# Substitutions in a nanobody against a DUF6894 domain protein

The target was a DUF6894 domain-containing protein from *Rubellimicrobium rubrum*.

Target sequence: MPRYFFNIEDDRHLSDQVGVVLPDLEAARVTAVATSGAIIKDHAKRFWPDPNWKMRVTDEQGSIVCDLSFTGTVGAS

Starting nanobody, numbered sequentially along the chain: QVQLQESGGGLVQAGGSLRLSCAGSGRTDSILYTAWFRQAPGKEREFVSSIFFIVDLLVYRDSVKGRFTIARDNAANAVYLQMNSLKPEDTAVYYCAAKDFLSFKIYWGQGTQVTVSS

In silico complex, binder last:
Amino acid sequence: MPRYFFNIEDDRHLSDQVGVVLPDLEAARVTAVATSGAIIKDHAKRFWPDPNWKMRVTDEQGSIVCDLSFTGTVGAS
Amino acid sequence: QVQLQESGGGLVQAGGSLRLSCAGSGRTDSILYTAWFRQAPGKEREFVSSIFFIVDLLVYRDSVKGRFTIARDNAANAVYLQMNSLKPEDTAVYYCAAKDFLSFKIYWGQGTQVTVSS
Repeated sequence: MPRYFFNIEDDRHLSDQVGVVLPDLEAARVTAVATSGAIIKDHAKRFWPDPNWKMRVTDEQGSIVCDLSFTGTVGAS
Repeated sequence: QVQLQESGGGLVQAGGSLRLSCAGSGRTDSILYTAWFRQAPGKEREFVSSIFFIVDLLVYRDSVKGRFTIARDNAANAVYLQMNSLKPEDTAVYYCAAKDFLSFKIYWGQGTQVTVSS
């Protein structure tokens, strides 16, 4: 059963050392999107001081399954 | 902090059933998934089953598919593992684990013994 690692690249740089067992790449990518949405929702009040948030999902060999990024900009006017 | 407590283990005859429960306490609103692992003496801990709350996904180790069922009771803040058609090779200490998406920490219970006699 393949294992996937969900790493967060925000000001915390959280590395997933345990991983998550999921059936395939598609499940890993769907889970990554859903999880990133939940984290970003919870992080909403802290987002704008540093409006860059990234997640990198890798397999057990270290290959990149997906990279997700969530960024924002503030208008000048 | 998340605290997990397993219950429901015991001694059962082959072909019998047990229902394990994993009750969580503390701050649990950020839990990504709950999973069951097991470890027999002298062997490495192995994945049994998991439930992902956010994507409605249930995952089972192939050797337990059709025999074990994982489910959530939201009102009780608990996850159950219904184990049917038990075999001697299912004998192990069963651990629940939960992964928090805010801290990315994994929390483990202390384990509950399941013994299946022939």

However believable they look, the structures and binding effects below were all computed, and none was measured.

## F101Y

The first mutant added a hydroxyl to binder F101, a CDR3 residue whose ring lay against A38 and I39 on a target helix. By the score, it was about level with the start, which remained the working design. Y101 kept both contacts and also reached target D42, so there seemed to be room for the hydroxyl but little reward for it.

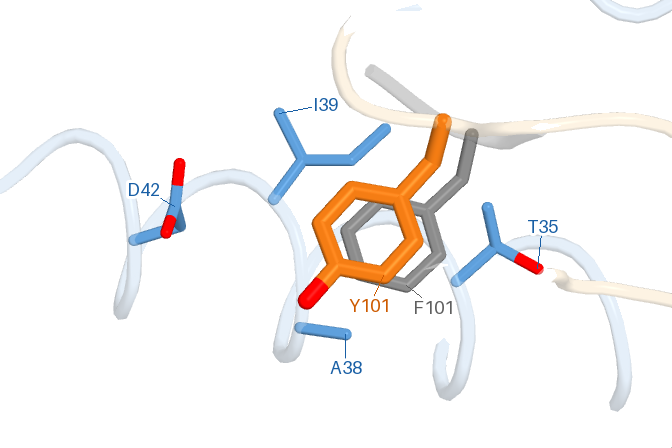
F101Y near target T35, A38, I39 and D42, with the old side chain gray, the new one orange and target residues blue. Each close-up shows one of several predicted models, with close polar atoms joined by dashes; the text follows the consensus of the predictions, so the two can differ.

## I106L

Binder I106, also in CDR3, rested on V18 in a target loop. Swapping it for its isomer leucine had essentially no predicted effect, and the substitution was set aside. L106 still met V18, although binder F101 lost its contact with target A38, and binder F104 with target I39.

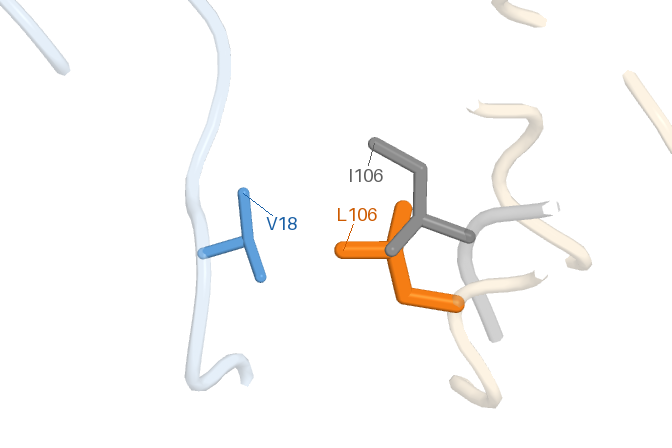
I106L beside target V18.

## K99Y and F104L

This mutant changed two CDR3 residues: K99, which formed a salt bridge with target D16, and F104, which sat against target strand residues F6 and I8 and helix residue I39. It underperformed badly in silico. No reliable binding pose emerged, so its contacts could not be read. Losing a charge pair and shrinking a hydrophobic anchor could each have been costly, but this mutant did not separate the two.

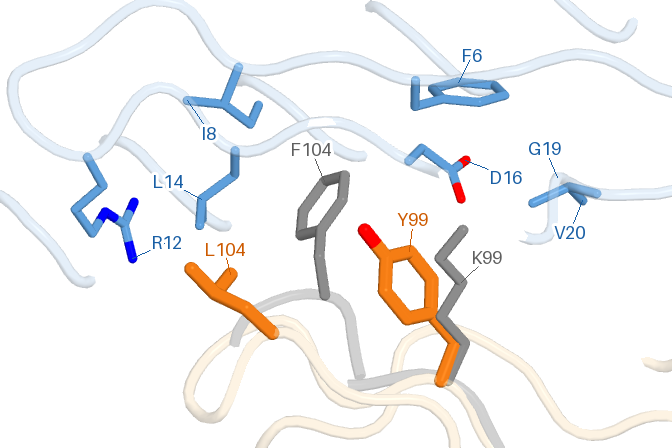
K99Y and F104L laid onto the earlier design's pose, with target F6, I8, D16 and nearby residues.

## I54F and V55W

Two CDR2 residues became aromatic: I54, which touched target A34, and V55, which only grazed target V30, T31 and A34. The predicted effect was neutral, and neither substitution was kept. F54 lay on target A38, while W55 settled against V30, T31 and A34. The helix apparently accommodated the bulk, but more contact did not mean a better design.

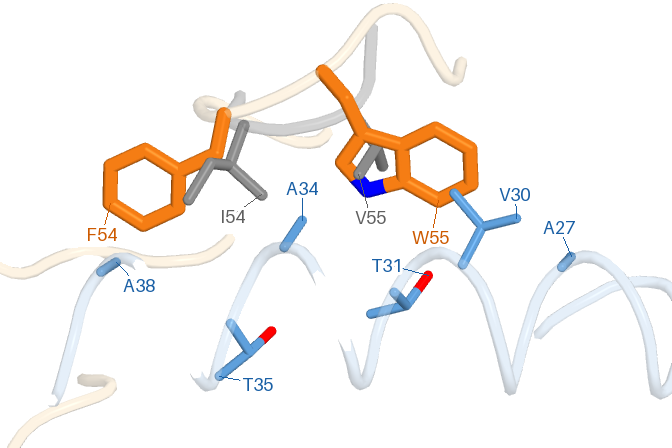
I54F and V55W along target A27, V30, T31, A34, T35 and A38.

## K99R

Binder K99, the partner of target D16, was next replaced with arginine. This was predicted to boost binding, and the mutant became the working design. R99 preserved the salt bridge, and binder V59 in CDR2 picked up target P23. Arginine spreads its positive charge over a flat group with several hydrogen bond donors, which may have suited the D16 carboxylate better than lysine's single amine.

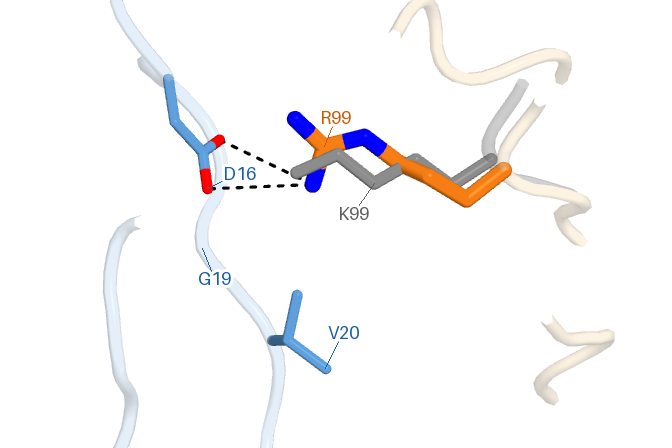
K99R with target D16, G19 and V20.

## L32T

In CDR1, binder L32 leaned on T35 of the target helix and was changed to threonine. The mutant was inferior to the working design by the score. T32 made no lasting contact with the target, and a new contact between binder R99 and target V20 did not compensate. Threonine was probably too short to reach the helix.

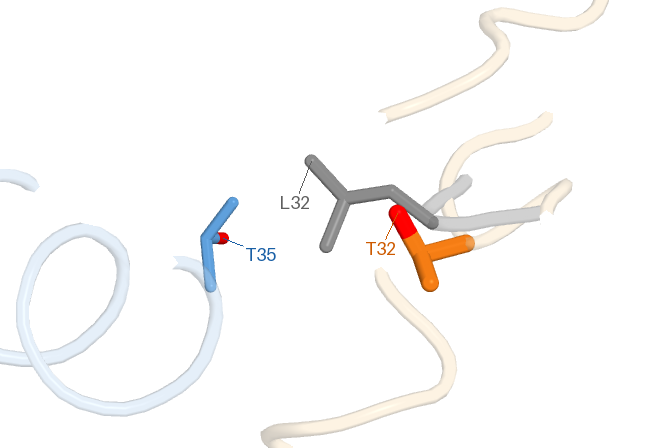
L32T next to target T35.

## F101Y and I106L

Two earlier substitutions returned together, now alongside R99. Binder F101 had been lying on target A38 and I39, and binder I106 on target V18. The pair outperformed the working design in silico, and both were carried forward.

Y101 held the same two partners, L106 only brushed V18, and binder I54 gained target T35. These small shifts did not clearly explain the improvement. Each substitution had been neutral in the starting design, so the benefit may have depended on their pairing, on R99, or on both.

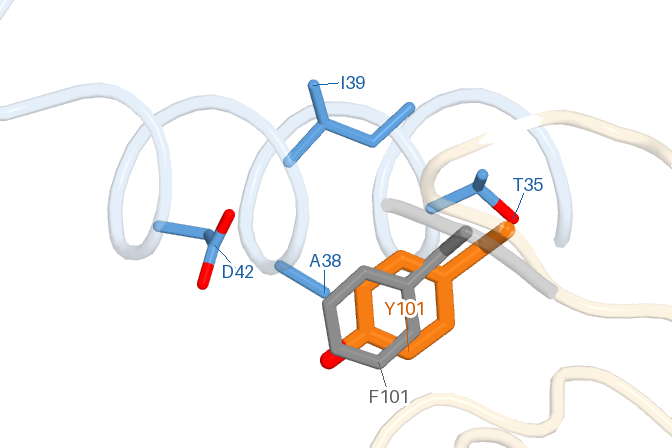
F101Y, one of the two substitutions, with target T35, A38, I39 and D42.

## I54L

Binder I54, by now in contact with target A34 and T35, was changed to leucine. The predicted effect was positive, and L54 joined the working design. It kept both contacts and extended to target A38, while neighboring binder V55 closed onto target V30. Leucine branches farther from the backbone than isoleucine, which may have let it fit the shallow surface left by the two alanines.

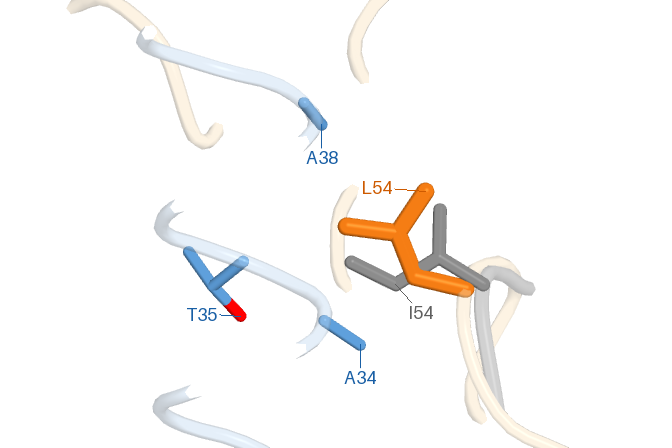
I54L against target A34, T35 and A38.

## L32E

At this stage binder L32 only skimmed target V20, T31 and T35. Putting glutamate there was predicted to diminish binding. E32 formed a hydrogen bond to T35, and binder R99 and Y101 gained contacts. However, binder L54 lost T35, and binder L102 in CDR3 lost both its backbone hydrogen bond to target R12 and its contact with target D42. A charge beside this uncharged patch may have cost more in lost hydration than the hydrogen bond returned.

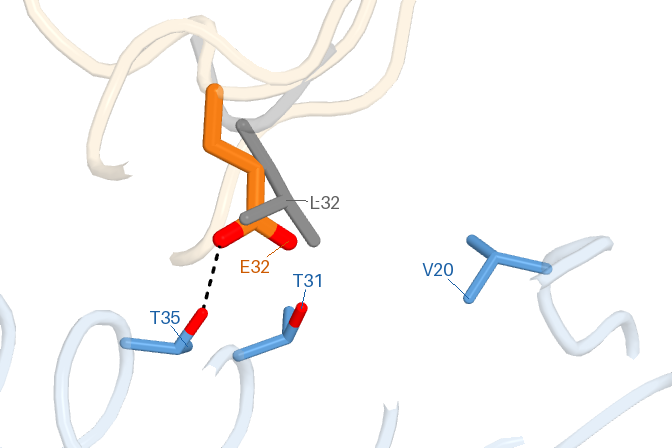
L32E with target V20, T31 and T35.

## R99Y and S103G

In the working design, binder R99 paired with target D16 and also hydrogen bonded to the backbone of target G19, while CDR3 residue S103 lightly touched target R12 and L14. Changing them to tyrosine and glycine gave a mutant that was far inferior by the score.

Y99 hydrogen bonded to D16 and lay on target V18 and V20, and G103 had no stable partner. Other CDR3 residues gained nonpolar contacts, but binder L102 lost its bond to R12. The missing salt bridge was a likely cause, though glycine could also have loosened the loop.

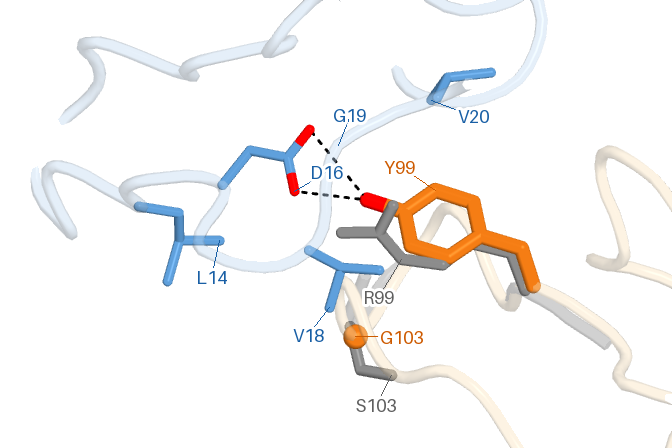
R99Y and S103G with target L14, D16, V18, G19 and V20.

## R99D

This substitution reversed the charge of binder R99, the residue holding target D16 and the G19 backbone. Its predicted effect was strongly negative. D99 made neither interaction and scarcely reached target V20. Binder Y101 gained contacts, but binder L102 let go of target R12 and D42, and binder V55 of target V30. A short acidic side chain probably faced repulsion from D16 where arginine had been attracted.

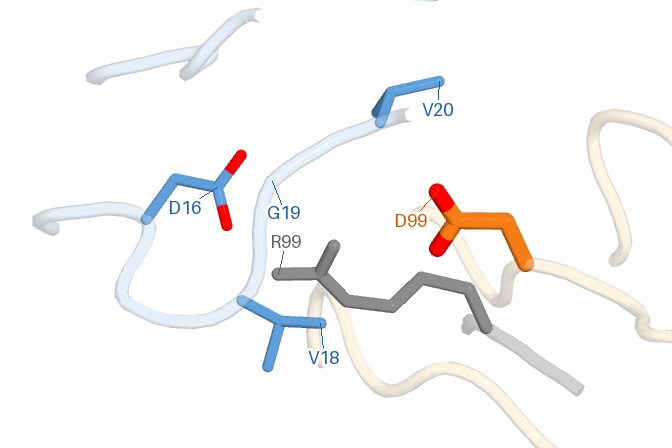
R99D near target D16, V18, G19 and V20.

## F52N and R99Y

Binder F52 in CDR2, which covered target V20, L22 and T31, became asparagine, while R99, the partner of target D16 and G19, became tyrosine. The mutant underperformed by a wide margin in silico. N52 kept only a faint contact with T31, and Y99 again traded the salt bridge for a hydrogen bond and contacts with target V18 and V20. A hydrophobic contact patch and a charge pair had gone together, so their shares of the loss were unclear.

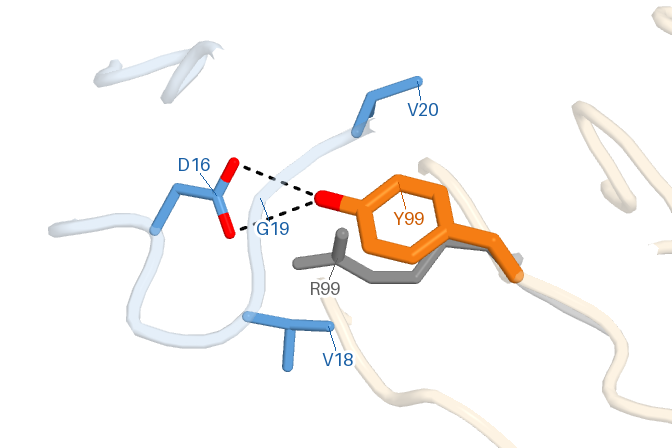
R99Y from the double mutant, with target D16, V18, G19 and V20.

## Y101Q and S103T

Here glutamine replaced binder Y101, which rested on target A38, and threonine replaced binder S103, at the fringe of target R12 and L14. Together they were predicted to diminish binding. Q101 barely reached target A38 and I39, T103 stayed as peripheral as serine, and binder L54 lost target T35. Removing the ring from the helix looked like the likelier cause, though the pair alone could not establish that.

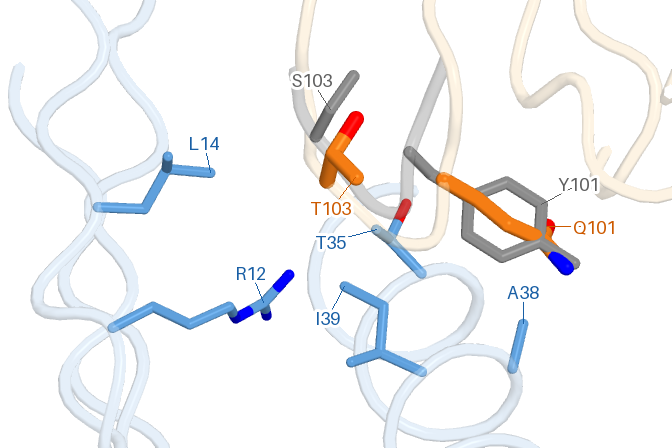
Y101Q and S103T with target R12, L14, T35, A38 and I39.

## S103T

Binder S103, with its slight contacts to target R12 and L14, was then changed to threonine by itself. The mutant performed about the same in silico, and the working design kept serine. T103 merely grazed L14. This suggested that Y101Q had accounted for most of the preceding loss.

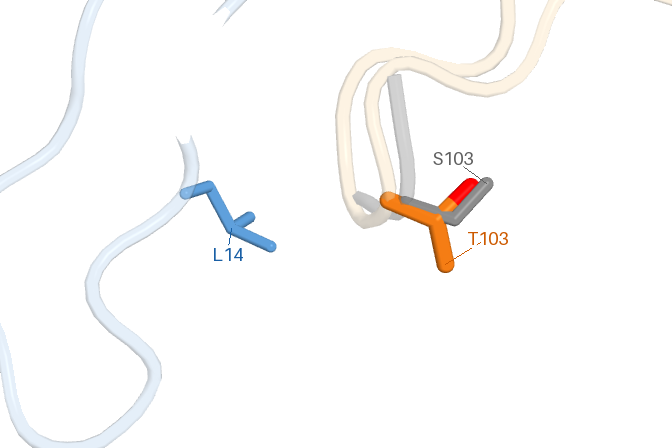
S103T beside target L14.

## F52L

Leucine took the place of binder F52, whose ring spanned target V20, L22 and T31. By the score, the result was inferior. L52 retained only L22. Being hydrophobic was apparently not enough here, and the breadth of the ring was probably needed to bridge the target's loop and helix.

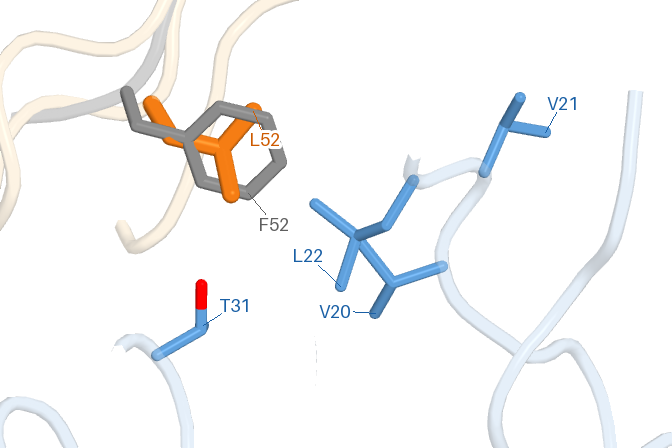
F52L with target V20, V21, L22 and T31.

## R99Y

Tyrosine now replaced binder R99, the contact for target D16 and G19, with no accompanying substitution. It was predicted to diminish binding sharply. Y99 once more hydrogen bonded to D16 and covered target V18 and V20. Binder L32 and Y101 gained contacts, while binder L102 lost target R12 and D42.

R99Y was therefore enough for a large loss without S103G or F52N. A neutral hydrogen bond and extra nonpolar contact seemed unable to stand in for the positive charge.

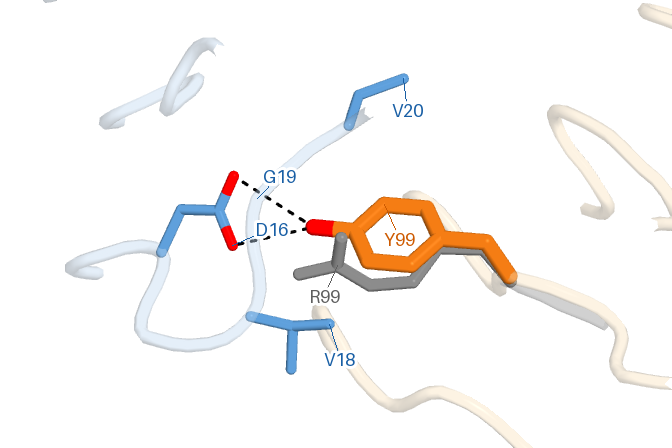
R99Y alone, with target D16, V18, G19 and V20.

## L106F

Binder L106, in only glancing contact with target V18, was enlarged to phenylalanine. The predicted effect was negative. F106 actually sat more fully against V18, so the contacts did not explain the result. The larger ring may have fitted less comfortably within CDR3 itself.

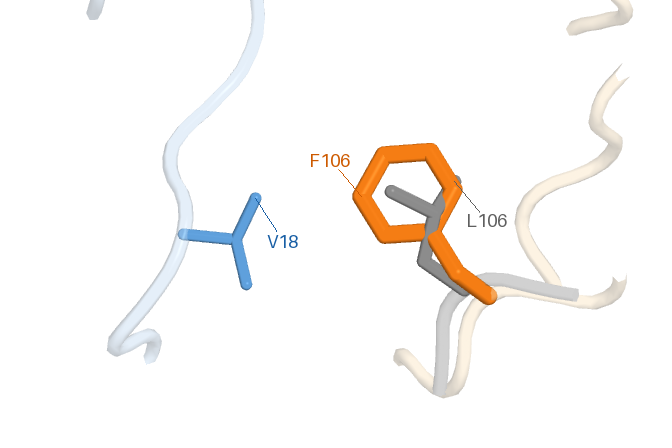
L106F beside target V18.

## The final design and what this target favors

The best design carried I54L, K99R, F101Y and I106L, and was far superior to the start by the score. Its interface was predicted with confidence.

Final sequence: QVQLQESGGGLVQAGGSLRLSCAGSGRTDSILYTAWFRQAPGKEREFVSSIFFLVDLLVYRDSVKGRFTIARDNAANAVYLQMNSLKPEDTAVYYCAARDYLSFKLYWGQGTQVTVSS

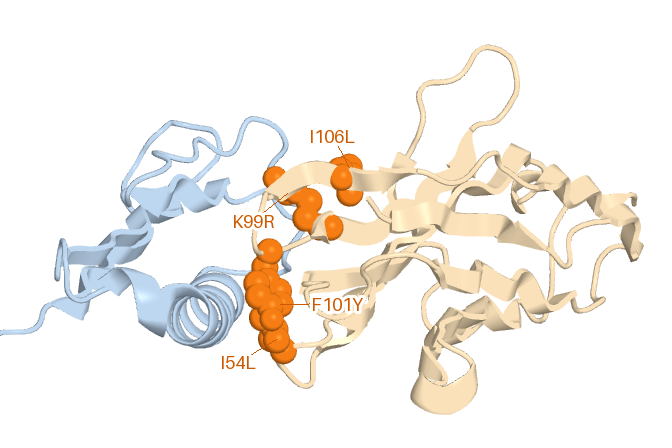
The final complex, with the target pale blue, the binder pale orange and side chains that differ from the start as orange spheres.

The predictions most clearly favored a positive charge at binder position 99, facing target D16. Arginine did better than lysine and, in the final model, also bonded to the target's G19 backbone. Tyrosine and aspartate were both heavily penalized.

Most of the remaining interface was hydrophobic. The models favored phenylalanine at binder position 52 across target V20, L22 and T31, leucine at 54 along target A34, T35 and A38, and probably an aromatic ring at 101 against target A38. Binder Y101 and L106 helped when introduced together alongside R99. Binder F104 lay on target F6, I8 and T35, though it was never changed alone. Binder Y33, F47, V59 and L102 also made contacts but were not varied, and the L102 backbone bond to target R12 vanished in several inferior mutants.

Besides losing the charge at 99, the things to avoid in these predictions were a smaller side chain at binder position 52, threonine or glutamate at 32, and phenylalanine at 106. Aromatic bulk at 54 and 55 and threonine at 103 were tolerated without benefit. Every predicted gain came from conservative substitutions that kept a side chain's character while adjusting its shape.